# Reshaping a minibinder for an archaeal cytidyltransferase-like protein

Our target was a cytidyltransferase-like domain-containing protein from a Candidatus Bathyarchaeota archaeon, possibly just one domain of it. The site spanned helices, a strand and nearby loops, mixing hydrophobic side chains with many acidic ones.

Target sequence: MSKKAVFIGRFQPFHYGHEWLIRQKLDQGIPVLIMIRNIEPDAQNPFTVFETAAMIQRAFQDEDAELIIIPDIESVNWGRGVGYETNEFKPPEDIKRISATDIRDKIEAGDDSWKDFVNPKVAEFLEEYYQEK

Starting minibinder, 71 residues: QSLDLSDLSNAGLRAEVERLIKENAHLSKRSIRYMREWVLGQLIYASKKRGEEASPERVEIINELADKALQ

Folding the sequences together gives this model.
Amino acid sequence: MSKKAVFIGRFQPFHYGHEWLIRQKLDQGIPVLIMIRNIEPDAQNPFTVFETAAMIQRAFQDEDAELIIIPDIESVNWGRGVGYETNEFKPPEDIKRISATDIRDKIEAGDDSWKDFVNPKVAEFLEEYYQEK
Amino acid sequence: QSLDLSDLSNAGLRAEVERLIKENAHLSKRSIRYMREWVLGQLIYASKKRGEEASPERVEIINELADKALQ
């Protein structure tokens, strides 16, 4: 199958909110293409695109998920008859509340509860990452 | 440039990895190690989709370029 479900984001860091969205297609057996926006690191985007790519790749190891880095996006545009679906998925309330900013703030404060909001492989990545500091 | 690393020739793969390193060389050696991890993982993913093992030659290209950048 050559068609893939496309997901685009910053993923700073990758969390269960992002994972839930991707699962709406991946768990149906549809291959996914995860596009990581190449954004210059700053306070709200502390991970480089390569750190983000490695983090997400570990979360989807052995699954049909391809990861690519794209330039940052000014806009996404189409005309009539584009031939693909566009979907807005509405997560459960507990998933909707997951915030990358809250996760980063908890890590900085030494509050280990951030691990409840990320894939175990992402938690392992982040522990390694911050130990190397 | 092709976004699918598995569709590149060996020369194309080298050029794309060199481009990625050059565009990001100002970051950190840690970031280069994660670039290597990501690229290798994508080659393994593509090979697995074809029922194959990743090409040792392509793996060596990535490791060679990353090692040079980490010096």

Every structure and outcome here came from calculation, and none from experiment. Each variant was built from and compared with the reference, the best design so far, beginning with the starting minibinder. All replacements were in the binder.

## L3D, L27K, S28K and E37L

We begin with L3D, L27K, S28K and E37L, which were predicted to be very harmful. No reliable complex emerged. Binder L3, L27 and E37 had rested against target I68, T48 and A54, respectively, and E37 had also paired with target R58, a salt bridge leucine cannot make.

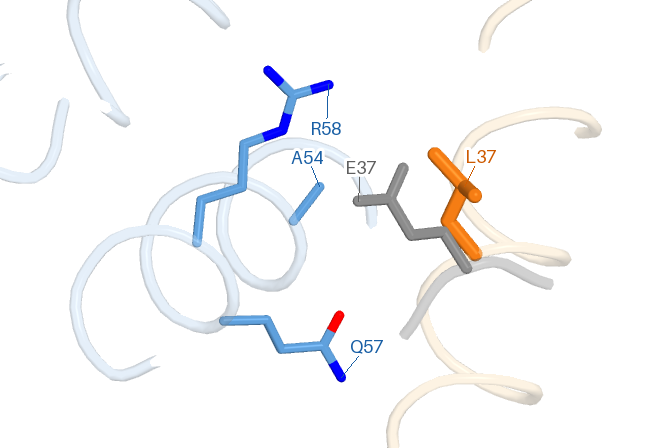
E37L beside target A54, Q57 and R58, with the old side chain gray, the new one orange and target residues blue. The close-ups each come from a single predicted structure, whose polar contacts are dashed; the discussion ignores those that don't recur across predictions.

## R33Q and E37T

With R33Q and E37T, computed binding went down sharply, and the binder's placement became uncertain. These second-helix residues had formed salt bridges with target E132 and R58, respectively, so neutralizing both probably removed useful attraction.

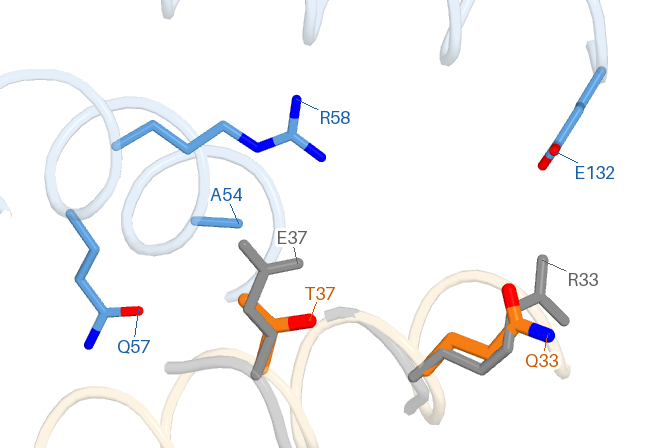
E37T and R33Q with target A54, Q57, R58 and E132.

## M35W and K48R

The calculation disfavored M35W with K48R. The new side chains kept their respective partners, target F50 and D62. However, binder L20 and Y34 lost contact with F50, and binder W38 lost its hydrogen bond to the target's L67 backbone. Perhaps the added tryptophan crowded its neighbors.

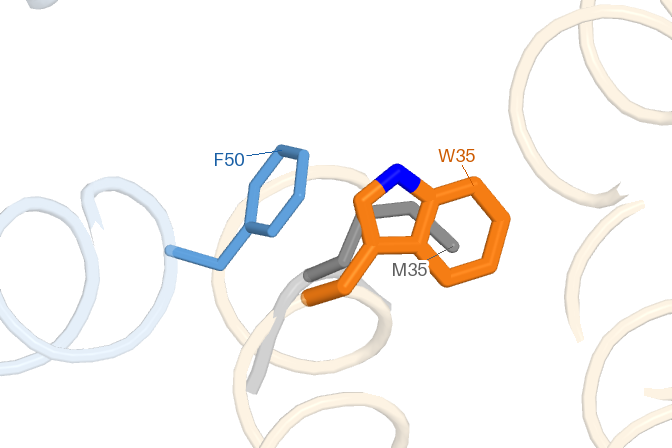
M35W next to target F50.

## L20F, L27K, R30Q and E37L

The variant carrying L20F, L27K, R30Q and E37L was expected to be a much weaker binder. It had no dependable docking position. Binder R30 had hydrogen-bonded to target Y129 and paired with target E132; shorter, neutral glutamine may have served poorly there, compounding the loss of binder E37.

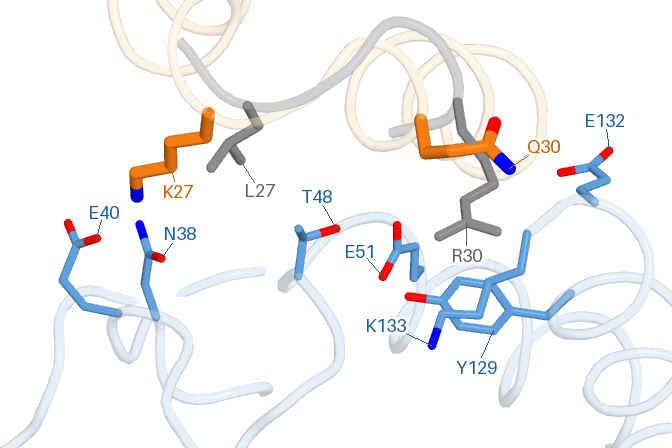
R30Q and L27K, overlaid on the reference pose, near target T48, Y129 and E132.

## D4A, N24W, M35I and E37A

Together, D4A, N24W, M35I and E37A were strongly disfavored by the calculation, leaving no trustworthy complex. Binder D4 had sat near the similarly charged target E66. Any relief there was apparently outweighed by reshaping two contacts with target F50, removing the bridge to target R58, or both.

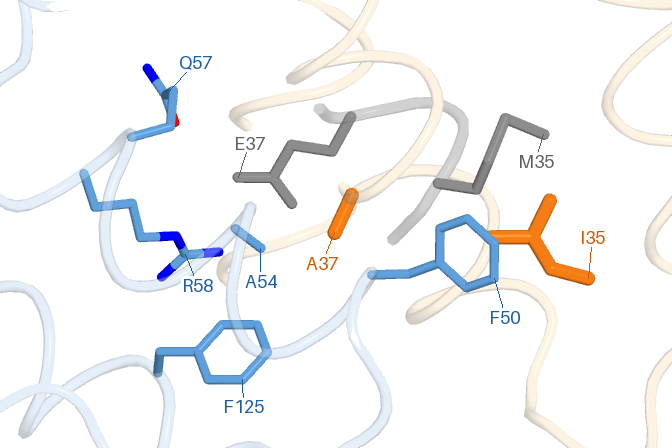
E37A and M35I among target F50, A54, Q57 and R58.

## D4H, Y34G, W38Y and Y45K

Computed binding went down with D4H, Y34G, W38Y and Y45K. Binder Y34 had nestled among target F50, E51, A54 and F125, a patch that glycine only grazed. Binder Y38 kept just part of tryptophan's packing. Binder H4 touched target E66 and K45 bonded to the target's backbone, but these seemingly did not repay the lost aromatic surface.

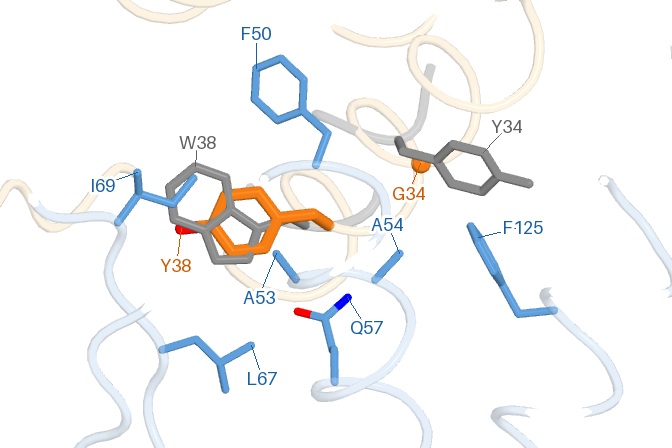
W38Y and Y34G with target F50, A53, A54, I69 and F125.

## N24R and Q42V

N24R with Q42V was predicted to be harmful. Binder R24, in the first helix, gained a hydrogen bond to target N38. But binder Q42 had bonded to target Q57 and the L67 backbone, whereas valine scarcely reached Q57. Losing those polar links plausibly outweighed the gain.

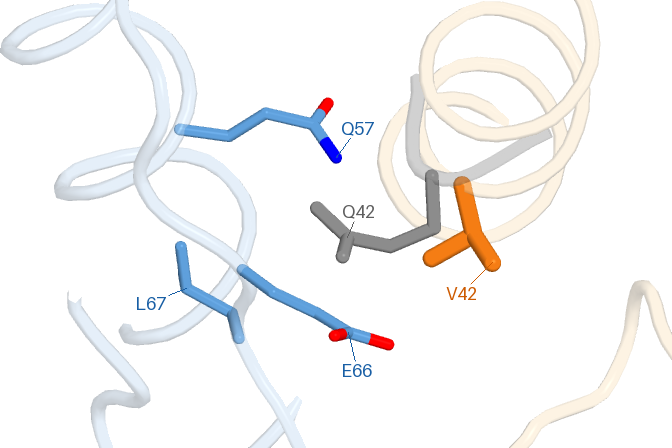
Q42V beside target Q57, E66 and L67.

## S2N, W38Y, Q42S and K48R

A weaker binder was expected from S2N, W38Y, Q42S and K48R. Binder N2 made no lasting contact, and R48 preserved the bridge to target D62. Binder Y38 and S42 both lacked their predecessors' hydrogen bonds to the target's L67 backbone, suggesting a looser hold on that strand.

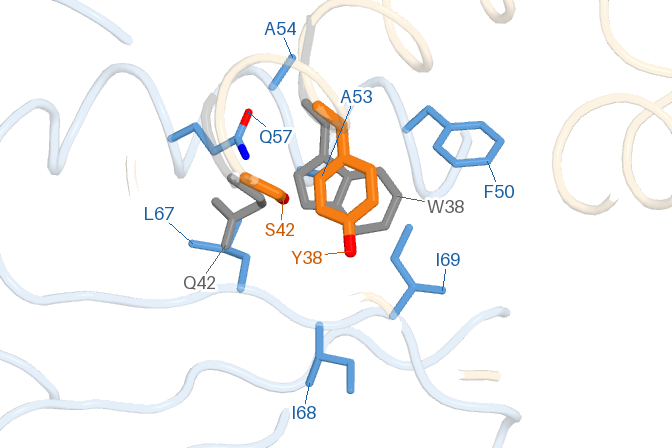
W38Y and Q42S with target F50, A53, Q57, L67 and I69.

## S31R and E37Q

S31R and E37Q sent computed binding far down, with no convincing bound arrangement. Little binder S31 had hydrogen-bonded to target T48, where arginine may have been too large. Glutamine retained the shape of binder E37 without its charge.

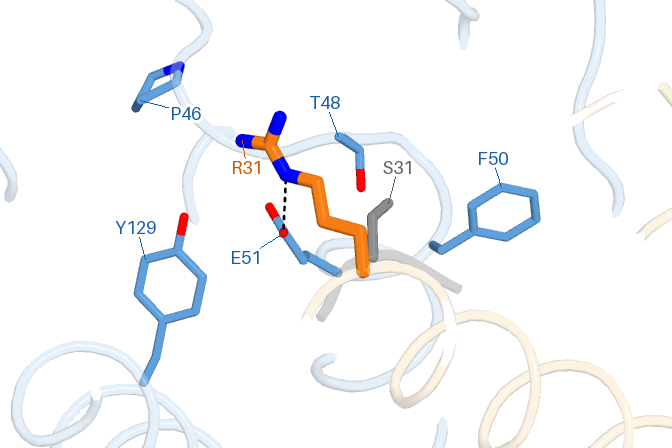
S31R near target T48, F50 and E51.

## R30W and Y34W

R30W and Y34W were predicted to be very harmful. Binder W34 kept tyrosine's packing partners, but W30 lay against target E132 and K133 without arginine's salt bridge or its hydrogen bonds to target Y129. Bulk was apparently a poor substitute for polar contacts, though either replacement could have contributed.

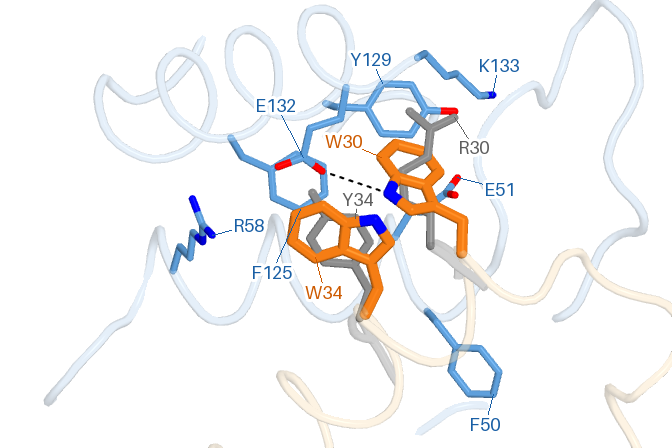
Y34W and R30W with target F50, F125, Y129, E132 and K133.

## R30K, M35R, E37L and Y45L

The calculation strongly disfavored R30K, M35R, E37L and Y45L, and could not place the binder reliably. Possible costs included introducing a charge beside hydrophobic target F50, losing the bridge to target R58, and removing tyrosine's hydrogen bonds to target K4 and D64.

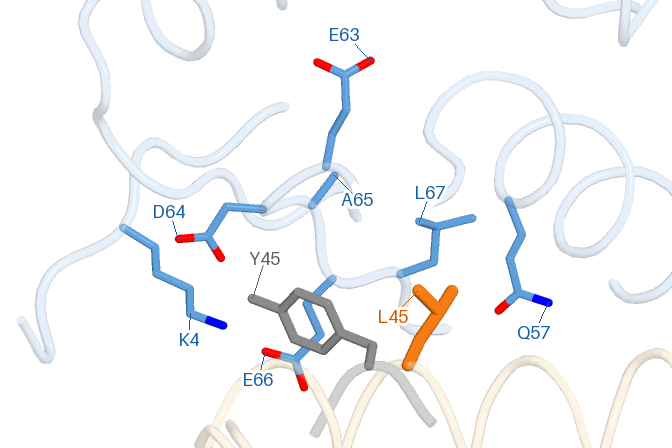
Y45L, overlaid on the reference pose, near target K4, D64, A65 and E66.

## D4K, Y34W, Q42L and Y45N

With D4K, Y34W, Q42L and Y45N, the design was expected to be a far weaker binder. Notice that binder K4 did turn a likely repulsion from target E66 into a salt bridge. Meanwhile, binder W34 lost target F50, L42 lost target L67, and N45 hardly met the target. One attractive pair seemingly could not offset the rest.

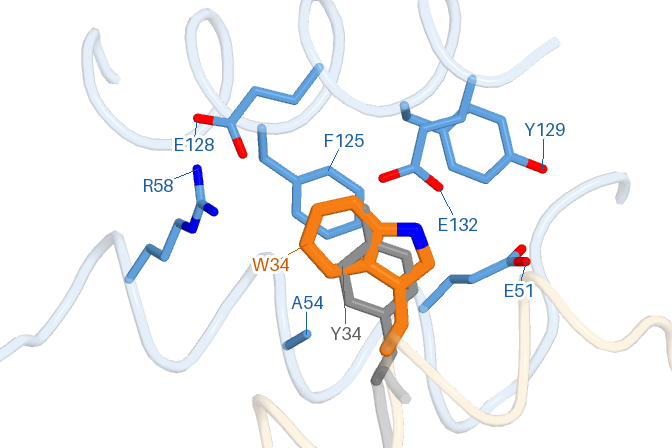
Y34W among target E51, A54, F125, E128 and Y129.

## L3D and K48Y

Computed binding dropped steeply with L3D and K48Y, and the complex was uncertain. Binder L3 had touched target I68, while binder K48 had paired with target D62. Both replacements made the binder more negative, probably a poor match for this acidic site.

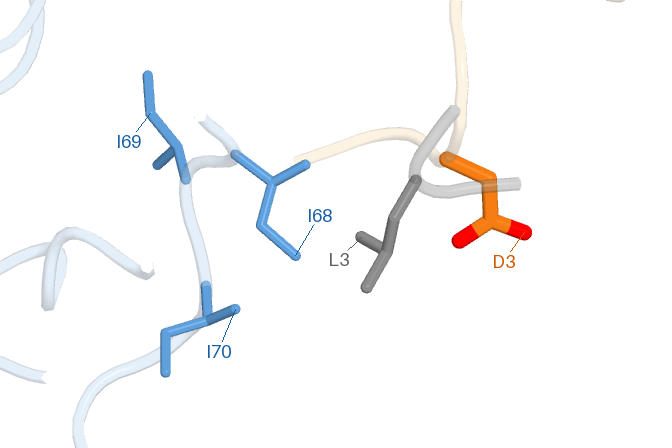
L3D beside target I68, I69 and I70.

## L20I, R30S, E37D and Q42F

L20I, R30S, E37D and Q42F were heavily disfavored by the calculation, and no credible interface remained. Serine and aspartate may have been too short to reach target Y129 and R58, respectively, while phenylalanine lacked glutamine's hydrogen-bonding amide.

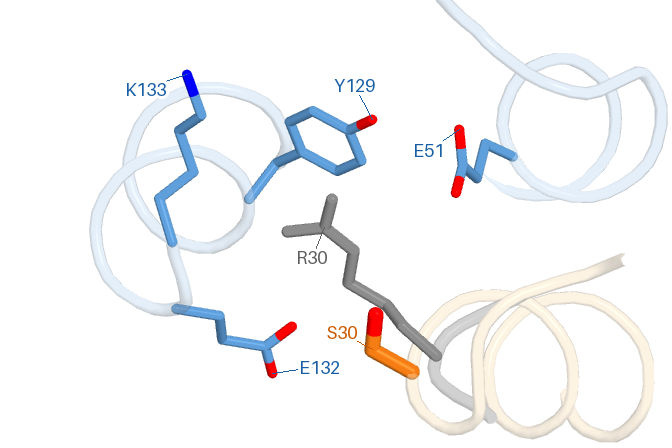
R30S, overlaid on the reference pose, near target Y129 and E132.

## R30K, E37Q, W38L and K48L

The combination of R30K, E37Q, W38L and K48L was predicted to be severely harmful. Its docking was unresolved. It removed the charges facing target R58 and D62 and shrank the side chain covering target F50, A53, L67 and I69, any of which might have mattered.

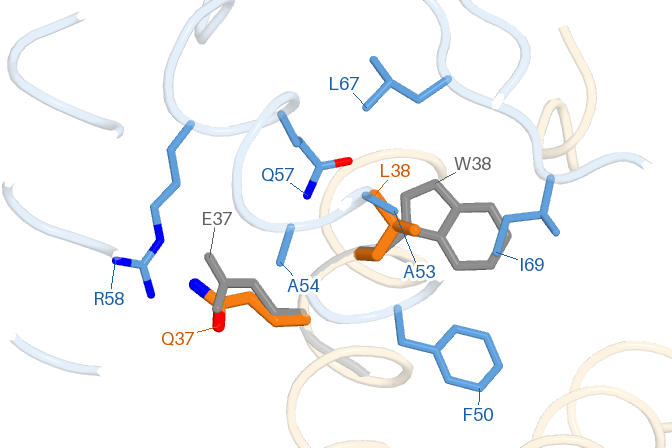
W38L and E37Q, overlaid on the reference pose, with target F50, A53, R58 and L67.

## S28R and Y45S

S28R and Y45S were expected to give a much weaker binder, and no dependable complex appeared. Binder S28 had no regular partner, whereas Y45 had lain along target D64, A65 and E66. Losing that ring is a tempting explanation, but the new loop arginine cannot be excluded.

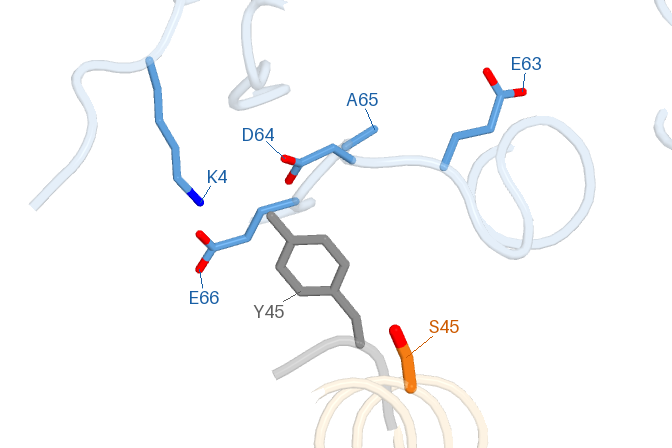
Y45S with target K4, D64, A65 and E66.

## L8V and L27Y

With L8V and L27Y, computed binding went up, and this variant became the reference. Binder V8 made no lasting target contact. Binder Y27, also in a loop, kept target T48, reached P41 and hydrogen-bonded to E40. That wider reach may have helped, although contacts shifted elsewhere too: binder Y34 traded target F50 for Y129, and binder D4 no longer sat near target E66.

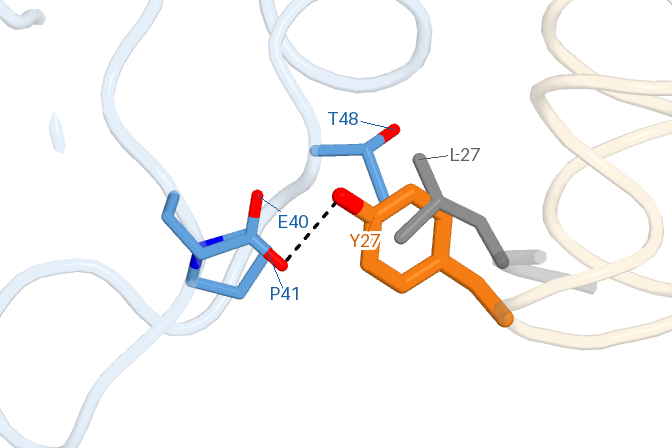
L27Y beside target E40, P41 and T48.

## Q1Y, R30M, Y34H and E37Y

Against this new reference, Q1Y, R30M, Y34H and E37Y were predicted to be very harmful. The binder had no reliable placement. Its first residue had only brushed target I69, so the likelier causes lay in the second helix, which had bonded to target Y129 and R58 and covered target F125.

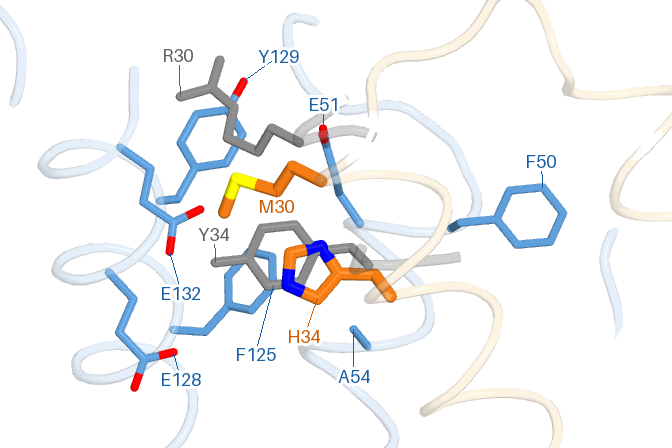
Y34H and R30M with target E51, A54, F125, Y129 and E132.

## Y27L, R36M, W38F and E60D

The calculation favored Y27L, R36M, W38F and E60D, and all were carried forward. The restored binder L27 now leaned on target F50, while binder F38 sat against target A53, Q57 and L67. Binder S31 gained hydrogen bonds to target T48 and E51, although Q42 lost one to target Q57. Binder M36 and D60 had no consistent target partners. The smaller ring may have let the helix settle differently, but the contacts did not single out a cause.

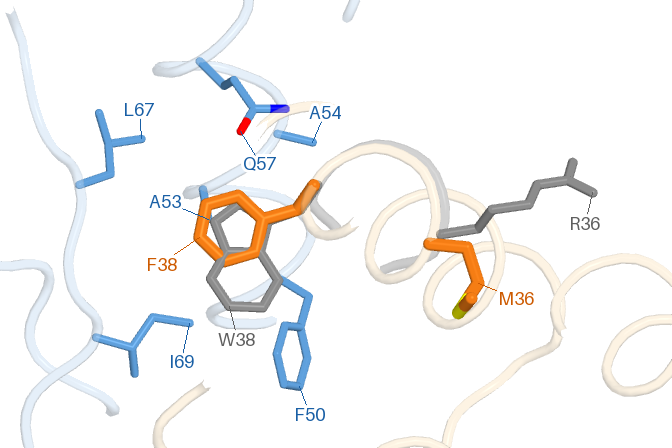
W38F and R36M with target F50, A53, Q57 and L67.

## What this target wants from a binder

That last variant was the best overall, expected to be a far stronger binder than the start. With position 27 back to leucine, it retained L8V, R36M, W38F and E60D.

Final sequence: QSLDLSDVSNAGLRAEVERLIKENAHLSKRSIRYMMEFVLGQLIYASKKRGEEASPERVDIINELADKALQ

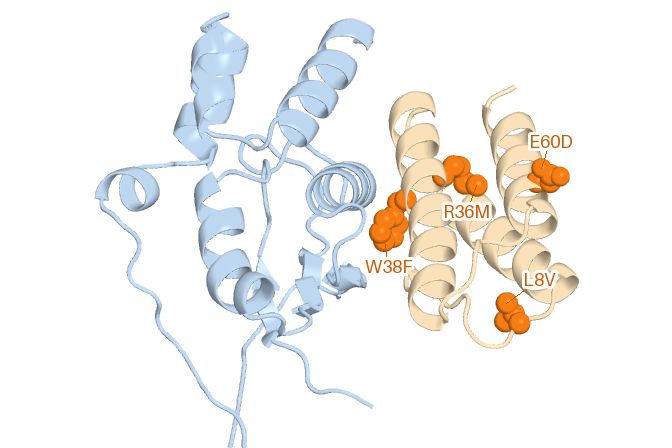
The final complex, with the target pale blue, the binder pale orange and side chains that differ from the start as orange spheres.

So what should we take away? Replacements always came in groups, so each positional lesson is an inference. The predictions favored an interface carried by the binder's second helix, with a hydrophobic center: tyrosine at 34 against target A54 and F125, and an aromatic ring at 38 against target A53 and L67, phenylalanine in the best design. Binder L20, N24, L27 and M35 gathered around target F50.

Around that center, the predictions favored matched polar groups. Binder R30 bonded to target Y129, small S31 to target T48 and E51, and Y45 to target D64, while Q42 stayed beside target Q57. Positive binder residues at 33, 48 and 49 met target E132, D62 and D64, respectively. Glutamate at 37 met target R58, and every variant replacing it lost a reliable complex, even with aspartate or glutamine.

The predictions argued against removing those polar partners, shrinking binder Y34 or Y45, putting aspartate at 3 or tyrosine at 38, and introducing tryptophan at 30, 34 or 35. They favored moderately sized hydrophobic side chains in the middle, with complementary charges and hydrogen bonds around them.